The target is the HTH cro/C1-type domain-containing protein from Flavobacteriales.

Target sequence: MKKIFEIQTTQFDLEFINHIKTIRKEKNFTKDELSLAMGVAKSFVSNVESFTQRHKYSTRHIALLAKVFEFKNIADLLDFPTPQYDKIKVTVMQTMNKSGTKALSSQVMKIDPLNK

Starting nanobody, numbered sequentially along the chain: EVQLLESGGGEVQPGGSLRLSCAASGFTISTWPTSWYRQAPGKQREWVSTIILDGDTYYAESVKGRFTISRDNAKNTLYLQMSSLRAEDTAVYYCATYEPDSGDDSNSPPRFYWGQGTLVTVKP

Predicted starting complex, target first:
């Protein structure tokens, strides 16, 4: 069964969250392990990485992440292309299990800029 | 690494047709959702069409019935067949893909990848 929904966010937050997720996986941190290494609530990274939560990394968290990942320069954490948009609407399709209780996969259908 | 390379743009008369191609590397085109976007001069980039993993296709209202998205899995290439072209279709056309997530990450935002674009000009 497929479920379609829309998320409003900024392109920067979305791309930064994905960038940190990539580094987290490369360094073999679970979401909980990264939260604990940052010194924040155990569920924090899980909430940030979730479509259904509004949590974001703050500038304080950038410094914590740089230290945990052992980057000498904070700028290395921001090594991804400049976003083309500010506010965006992301249309997501999720494939659910048979009972409709668990998402098995997700895919983006489209991204639209929002009015300023 | 994931790369997308658009081609097939050019000049065309109103009512004409053009086929755009997007050669994909670093992933298998049939396993990631893949889209066309366009950006007209002085305007924001807008979504045109998407083909998802199971082959279902979706279109912006402004292009329904005129544009057809498709893919050739053997060539790892996405296409946009444009017909009945109008002046307002003049834009740089981009392909994009989004790495799908599963398991623990099924609620997580996927990573985006964009091509460099190809220019389509519909002459007045």

Every structure and outcome described here comes from computation, and none has been measured.

What does P100V/P109I do to the starting design? Both prolines lie in the binder's CDR3, where P100 only grazes target S106 and Q107, while P109 rests against target L14, E49 and F51.

Prediction: The modelled interface improves, and both mutations are carried forward. V100 makes no lasting contact. I109 sits against target L14, S50 and F51, and its backbone forms hydrogen bonds with target K21 and the E49 backbone. Nearby, binder residues 101 to 103 lose contacts with target residues 104 to 106. Isoleucine may help by offering both a nonpolar side chain and the backbone NH that proline lacks, but this step cannot separate the two mutations.

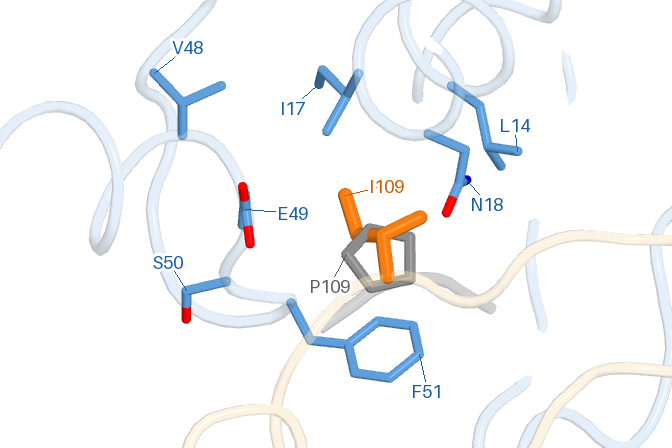
P109I, with the old side chain in gray, the new one in orange, and target residues including L14, E49, S50 and F51 in blue. Each close-up shows one of several predicted models, with close polar atoms joined by dashes; some don't hold up in repeat predictions, and the text doesn't count them.

How does Y58D/P110L compare with the best design so far? Binder Y58, in CDR2, lies against target M93 and M109. In CDR3, P110 touches target F51 and V108, and its backbone bonds to target N18.

Prediction: The pair gives a predicted loss and is dropped. D58 has no stable partner, and L110 keeps target N18 and F51 but loses V108. A short, charged side chain is probably a poor substitute for an aromatic ring beside methionines, though either mutation could be responsible.

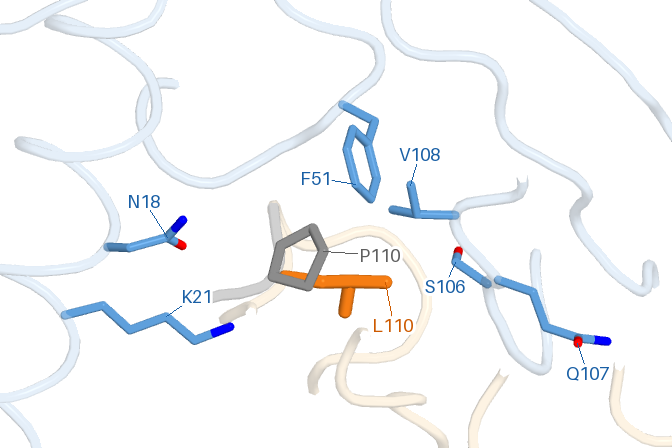
P110L beside target N18, F51 and V108.

What happens with Y98R? This CDR3 tyrosine lies across V108, M109 and I111 on a strand of the target.

Prediction: The mutation is predicted to be severely damaging, so Y98 stays. The binder can no longer be placed reliably on the target, which leaves no new contacts to describe. A likely cause is the cost of burying a charge against a nonpolar patch.

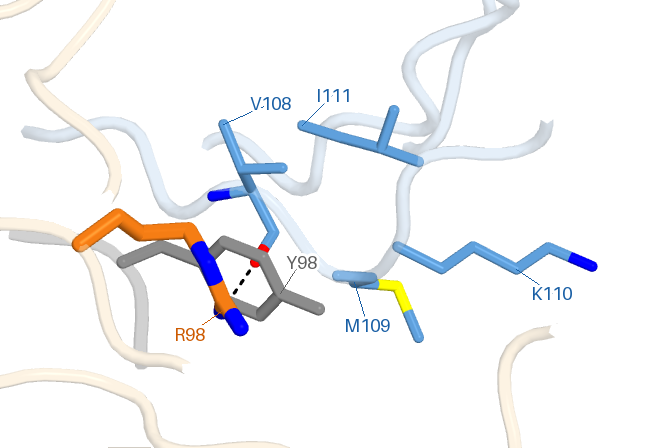
Y98R with target V108, M109, K110 and I111.

How does Y98D/R111H fare? Binder Y98 covers target V108, M109 and I111, while R111, also in CDR3, forms hydrogen bonds with N18 and T22 on a target helix.

Prediction: This is a far poorer predicted binder, and neither mutation is kept. No dependable arrangement of the complex emerges. Together with Y98R, this suggests that position 98 accepts neither sign of charge, although R111H may share the blame.

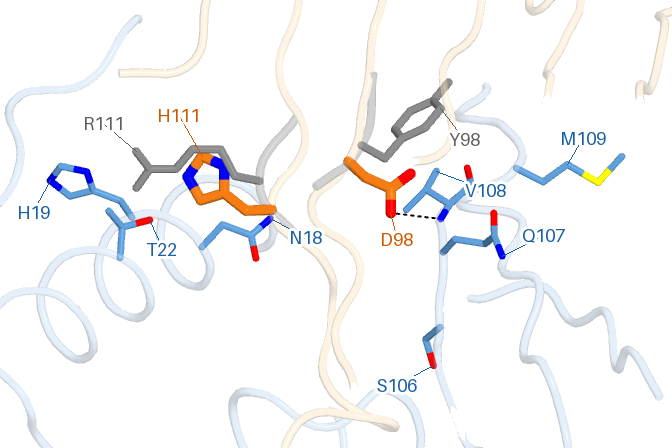
Y98D/R111H near target N18, T22, V108 and M109.

What follows from Y98M, which puts a flexible, uncharged chain where the binder's ring meets target V108, M109 and I111?

Prediction: The modelled interface deteriorates, though less than with the charged replacements, and tyrosine is retained. M98 reaches only target V108. Nonpolar character alone seems insufficient, perhaps because methionine cannot reproduce the ring's broad, flat surface.

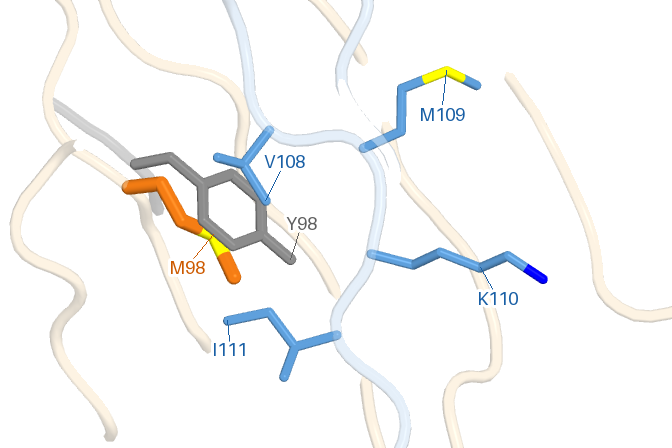
Y98M alongside target V108, M109 and I111.

What is the effect of T50N in CDR2? Binder T50 forms a hydrogen bond with the backbone of target M109 and also nestles against that residue.

Prediction: T50N is predicted to be deleterious and is set aside. N50 keeps the hydrogen bond but loses the close packing. Elsewhere, binder F112 gains contact with target E15, while binder N107 and P110 lose their bonds to target S50 and N18, respectively. Threonine may fit because it combines a hydroxyl with a methyl group, and asparagine offers only the polar half of that combination.

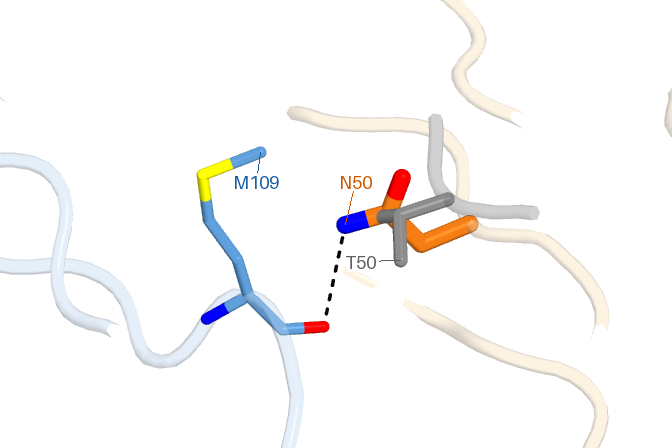
T50N next to target M109.

Does D56E make a difference? Binder D56, in CDR2, forms a salt bridge with target K2.

Prediction: The change is predicted to be neutral, and the best design so far keeps D56. E56 makes the same salt bridge, and binder N107 gains a hydrogen bond to target S106. The flexible lysine can presumably reach an acid of either length.

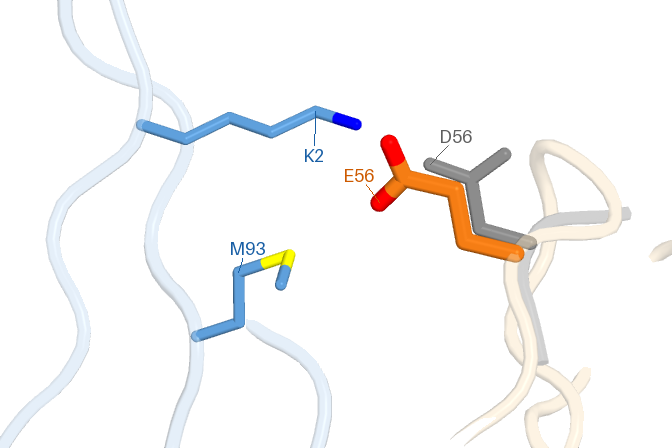
D56E with target K2 and M93.

Where does L53Y lead? Binder L53, in CDR2, uses its backbone to form a hydrogen bond with target Q107.

Prediction: It leads to a predicted loss, so leucine stays. Y53 leans against target Q107, but the hydrogen bond is gone. Making room for the ring may shift the loop enough to trade a well-aligned polar interaction for a less useful surface contact.

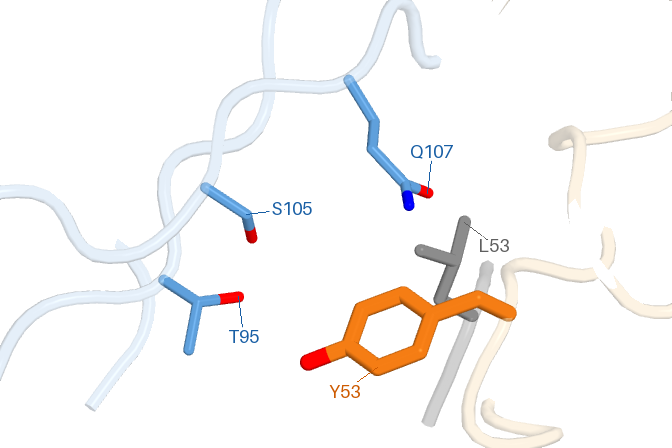
L53Y near target T95, S105 and Q107.

How does the design respond to S108I? This small CDR3 serine sits against target E49.

Prediction: Isoleucine is predicted to be tolerated, with no clear advantage, and is not adopted. It touches target K21 as well as E49. However, hydrogen bonds disappear between binder D104 and target K31, binder N107 and target S50, and binder I109 and target K21. The added packing may roughly offset those losses.

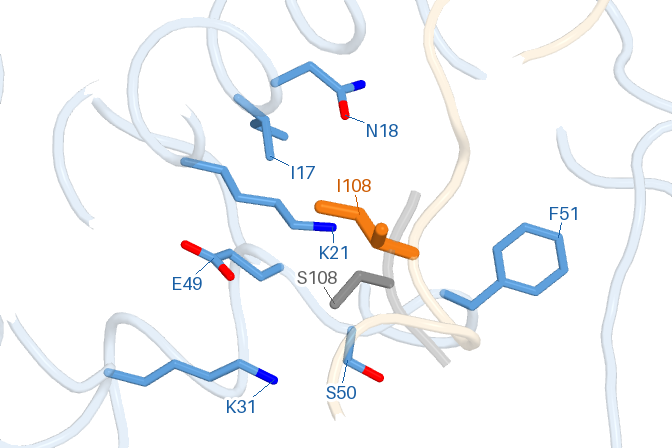
S108I among target K21, K31, E49 and S50.

What comes of I52D? The binder's CDR2 isoleucine contacts target M93 and Q107.

Prediction: The modelled interface holds about level, and I52 remains. D52 forms a salt bridge with target K2 and touches target M109, while binder N107 loses its bond to target S50. Having a lysine within reach probably lets the acid make up for the nonpolar contact it gives away.

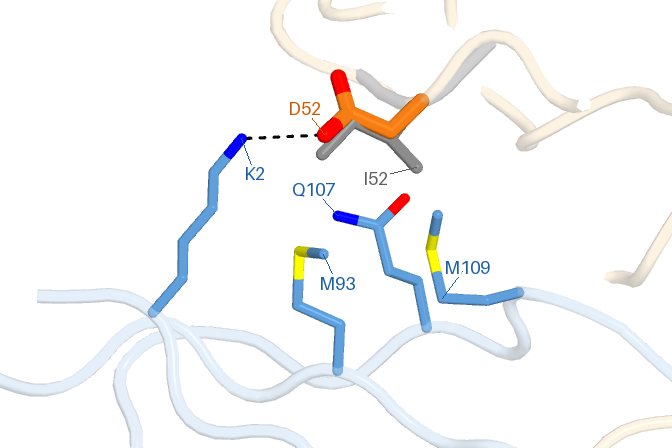
I52D with target K2, M93, Q107 and M109.

What does T50E/Y58H do in CDR2? Binder T50 touches target M109 and bonds to its backbone, and binder Y58 lies against target M93 and M109.

Prediction: A large predicted loss follows, and the pair is discarded. The binder's position becomes too uncertain for contacts to be assigned. Placing a charge and a smaller, more polar ring beside the target methionines plausibly disrupts this patch, but the share due to each mutation is unknown.

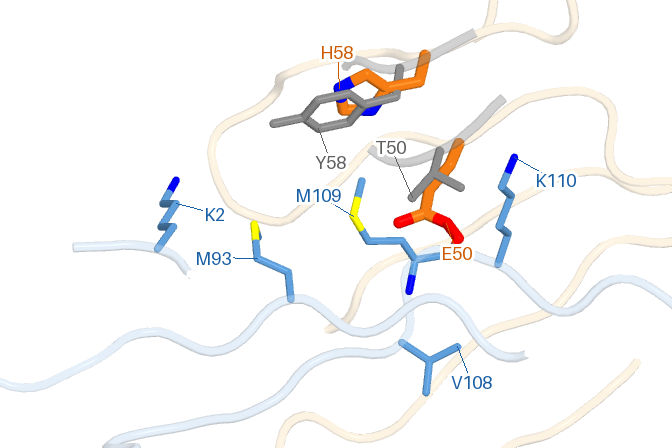
T50E/Y58H near target K2, M93 and M109.

How does P110Y turn out? The binder's CDR3 proline fits against target F51 and V108, with its backbone bonded to target N18.

Prediction: The variant is a poorer predicted binder and is not kept. Y110 preserves the bond to target N18 but leaves F51 and V108, forming hydrogen bonds with target K21 and K25 instead. Binder I109 also loses its backbone bond to target K21. Tyrosine may be too large for the proline's niche, and its new polar contacts apparently do not repay the disturbance.

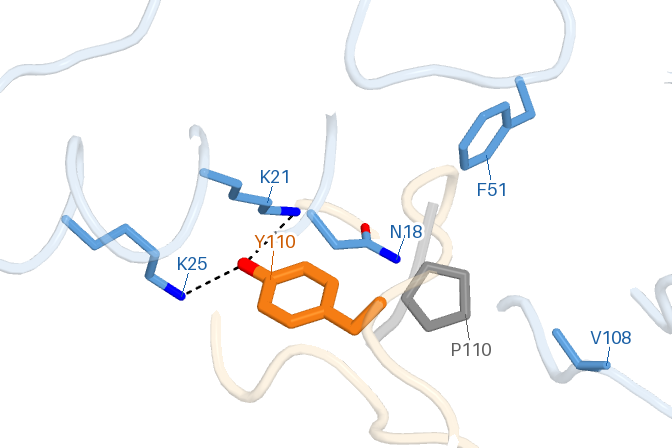
P110Y with target N18, K21, K25, F51 and V108.

What results from F112V? This CDR3 phenylalanine contacts the nonpolar target residues L14 and I111.

Prediction: F112V is predicted to be beneficial and joins P100V/P109I in the best design so far. V112 only brushes target I111, and binder Q44 loses its contact with target P113. The contacts do not explain the gain. A smaller side chain might let the loop settle more comfortably, but that is conjecture.

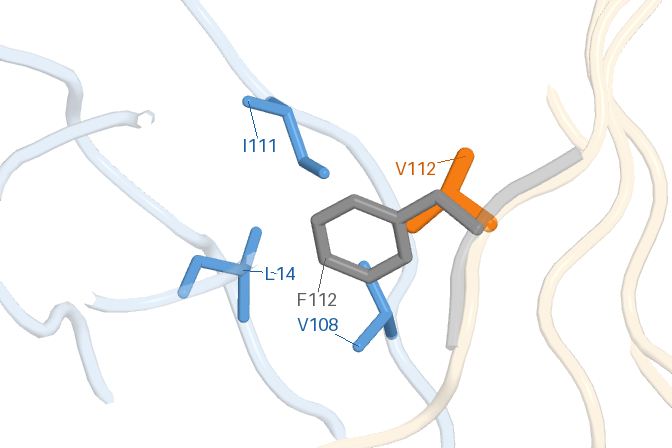
F112V beside target L14, V108 and I111.

With V112 in place, what does Y98W do? The binder's tyrosine still spans target V108, M109 and I111.

Prediction: The modelled interface deteriorates sharply, and Y98 is retained. W98 touches target L14, V108 and I111 but no longer M109, and binder S35 loses its hydrogen bond to the target M109 backbone. Contacts gained by binder Q44 and S106 do not rescue the design. Since even methionine cost less in its own step, the larger ring probably does harm by displacing the binder along this strand.

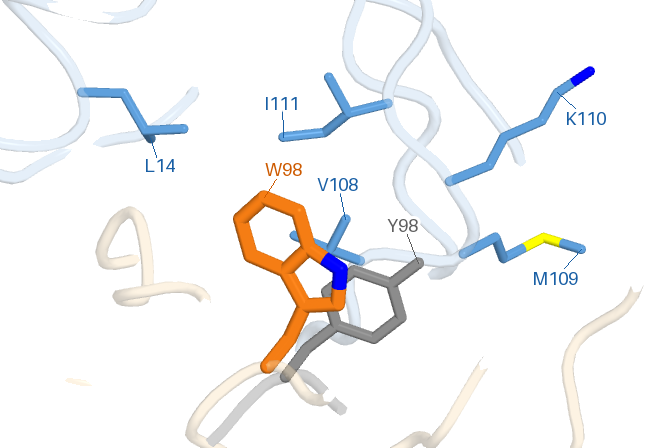
Y98W with target L14, V108, M109 and I111.

How does N107D/P110A affect CDR3 and the interface? Binder N107 forms hydrogen bonds with target S50 and S106 and pairs backbone to backbone with target F51. Binder P110 contacts target F51 and V108 and bonds to target N18.

Prediction: The pair is predicted to be neutral and is not carried forward. D107 keeps the backbone pairing and bonds to target S50, T52 and Q94, while A110 retains only the bond to target N18. Binder D105 loses its salt bridges with target R24 and K25. New polar contacts may balance these losses, or a small residue at 110 may simply be easier to accommodate than leucine or tyrosine.

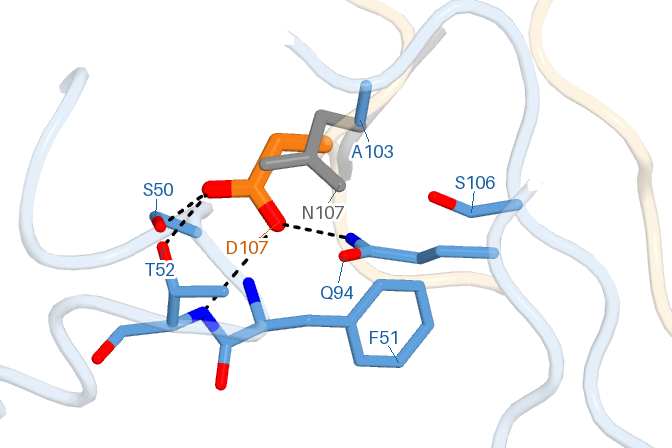
N107D near target S50, F51, T52 and Q94.

What about I52L/N107D? In the best design so far, I52 in CDR2 touches target M93, and N107 in CDR3 bonds to target S50, S106 and the F51 backbone.

Prediction: There is no clear predicted gain or loss, and neither mutation is adopted. L52 contacts target M93 and Q107, while D107 keeps only the backbone pairing with target F51. Leucine is a conservative replacement, and the result suggests that the backbone at binder position 107 matters more than any particular side-chain bond.

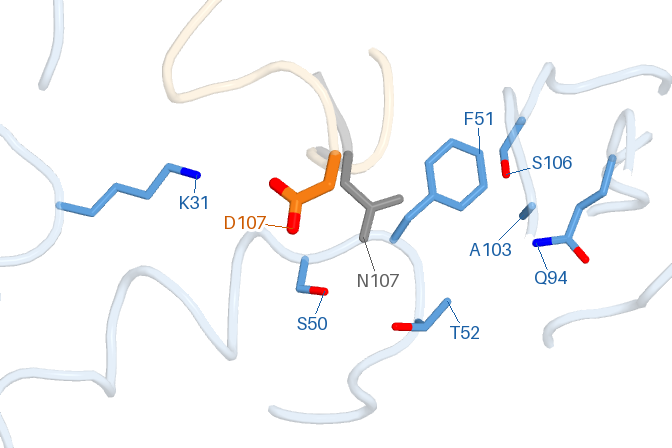
N107D with target S50, F51, T52 and S106.

The best design overall carries P100V/P109I/F112V. It is a far better predicted binder than the start, and its interface is modelled with moderate confidence.

Final sequence: EVQLLESGGGEVQPGGSLRLSCAASGFTISTWPTSWYRQAPGKQREWVSTIILDGDTYYAESVKGRFTISRDNAKNTLYLQMSSLRAEDTAVYYCATYEVDSGDDSNSIPRVYWGQGTLVTVKP

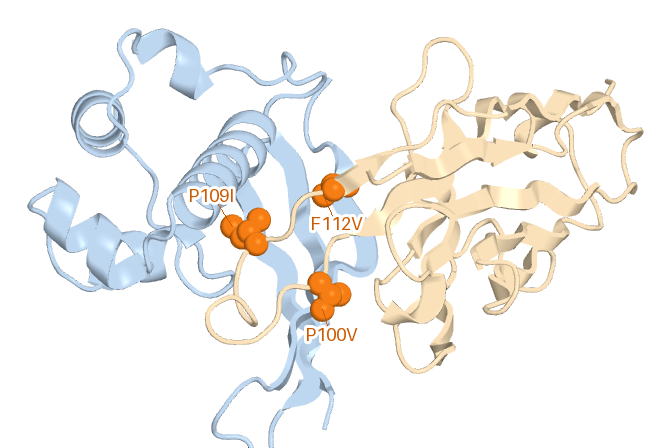
The whole final complex, with the target in pale blue, the binder in pale orange and the side chains changed by P100V/P109I/F112V as orange spheres.

The predictions favor a binder that closely fits the target strand bearing V108, M109 and I111. Tyrosine at binder position 98 outperforms every replacement tried there, and threonine at 50 supplies both packing and a hydrogen bond. Binder S35 and Y37 also bond to this strand's backbone, though neither was varied. Nearby, the favored design keeps Y58 against the target methionines and L53 with its backbone bond to target Q107. Binder position 52 is more permissive, and either acid at 56 can pair with target K2.

Further along CDR3, the predictions favor isoleucine at 109 against target L14 and F51, tested only together with valine at 100. They also favor a compact residue such as proline at 110, and valine over phenylalanine at 112. Backbone hydrogen bonds tie this loop to target N18, E49 and F51, while the unvaried binder acids D101 and D105 face the basic patch of target K21, R24 and K25.

The changes to avoid, according to these predictions, are a charge, a flexible chain or a larger ring at binder position 98, asparagine at 50, and tyrosine at 53 or 110. Acids at 50 and 58 are also suspect, although each was tried only in a pair. Added contacts are no guarantee of a predicted gain, especially when they come at the expense of existing backbone hydrogen bonds.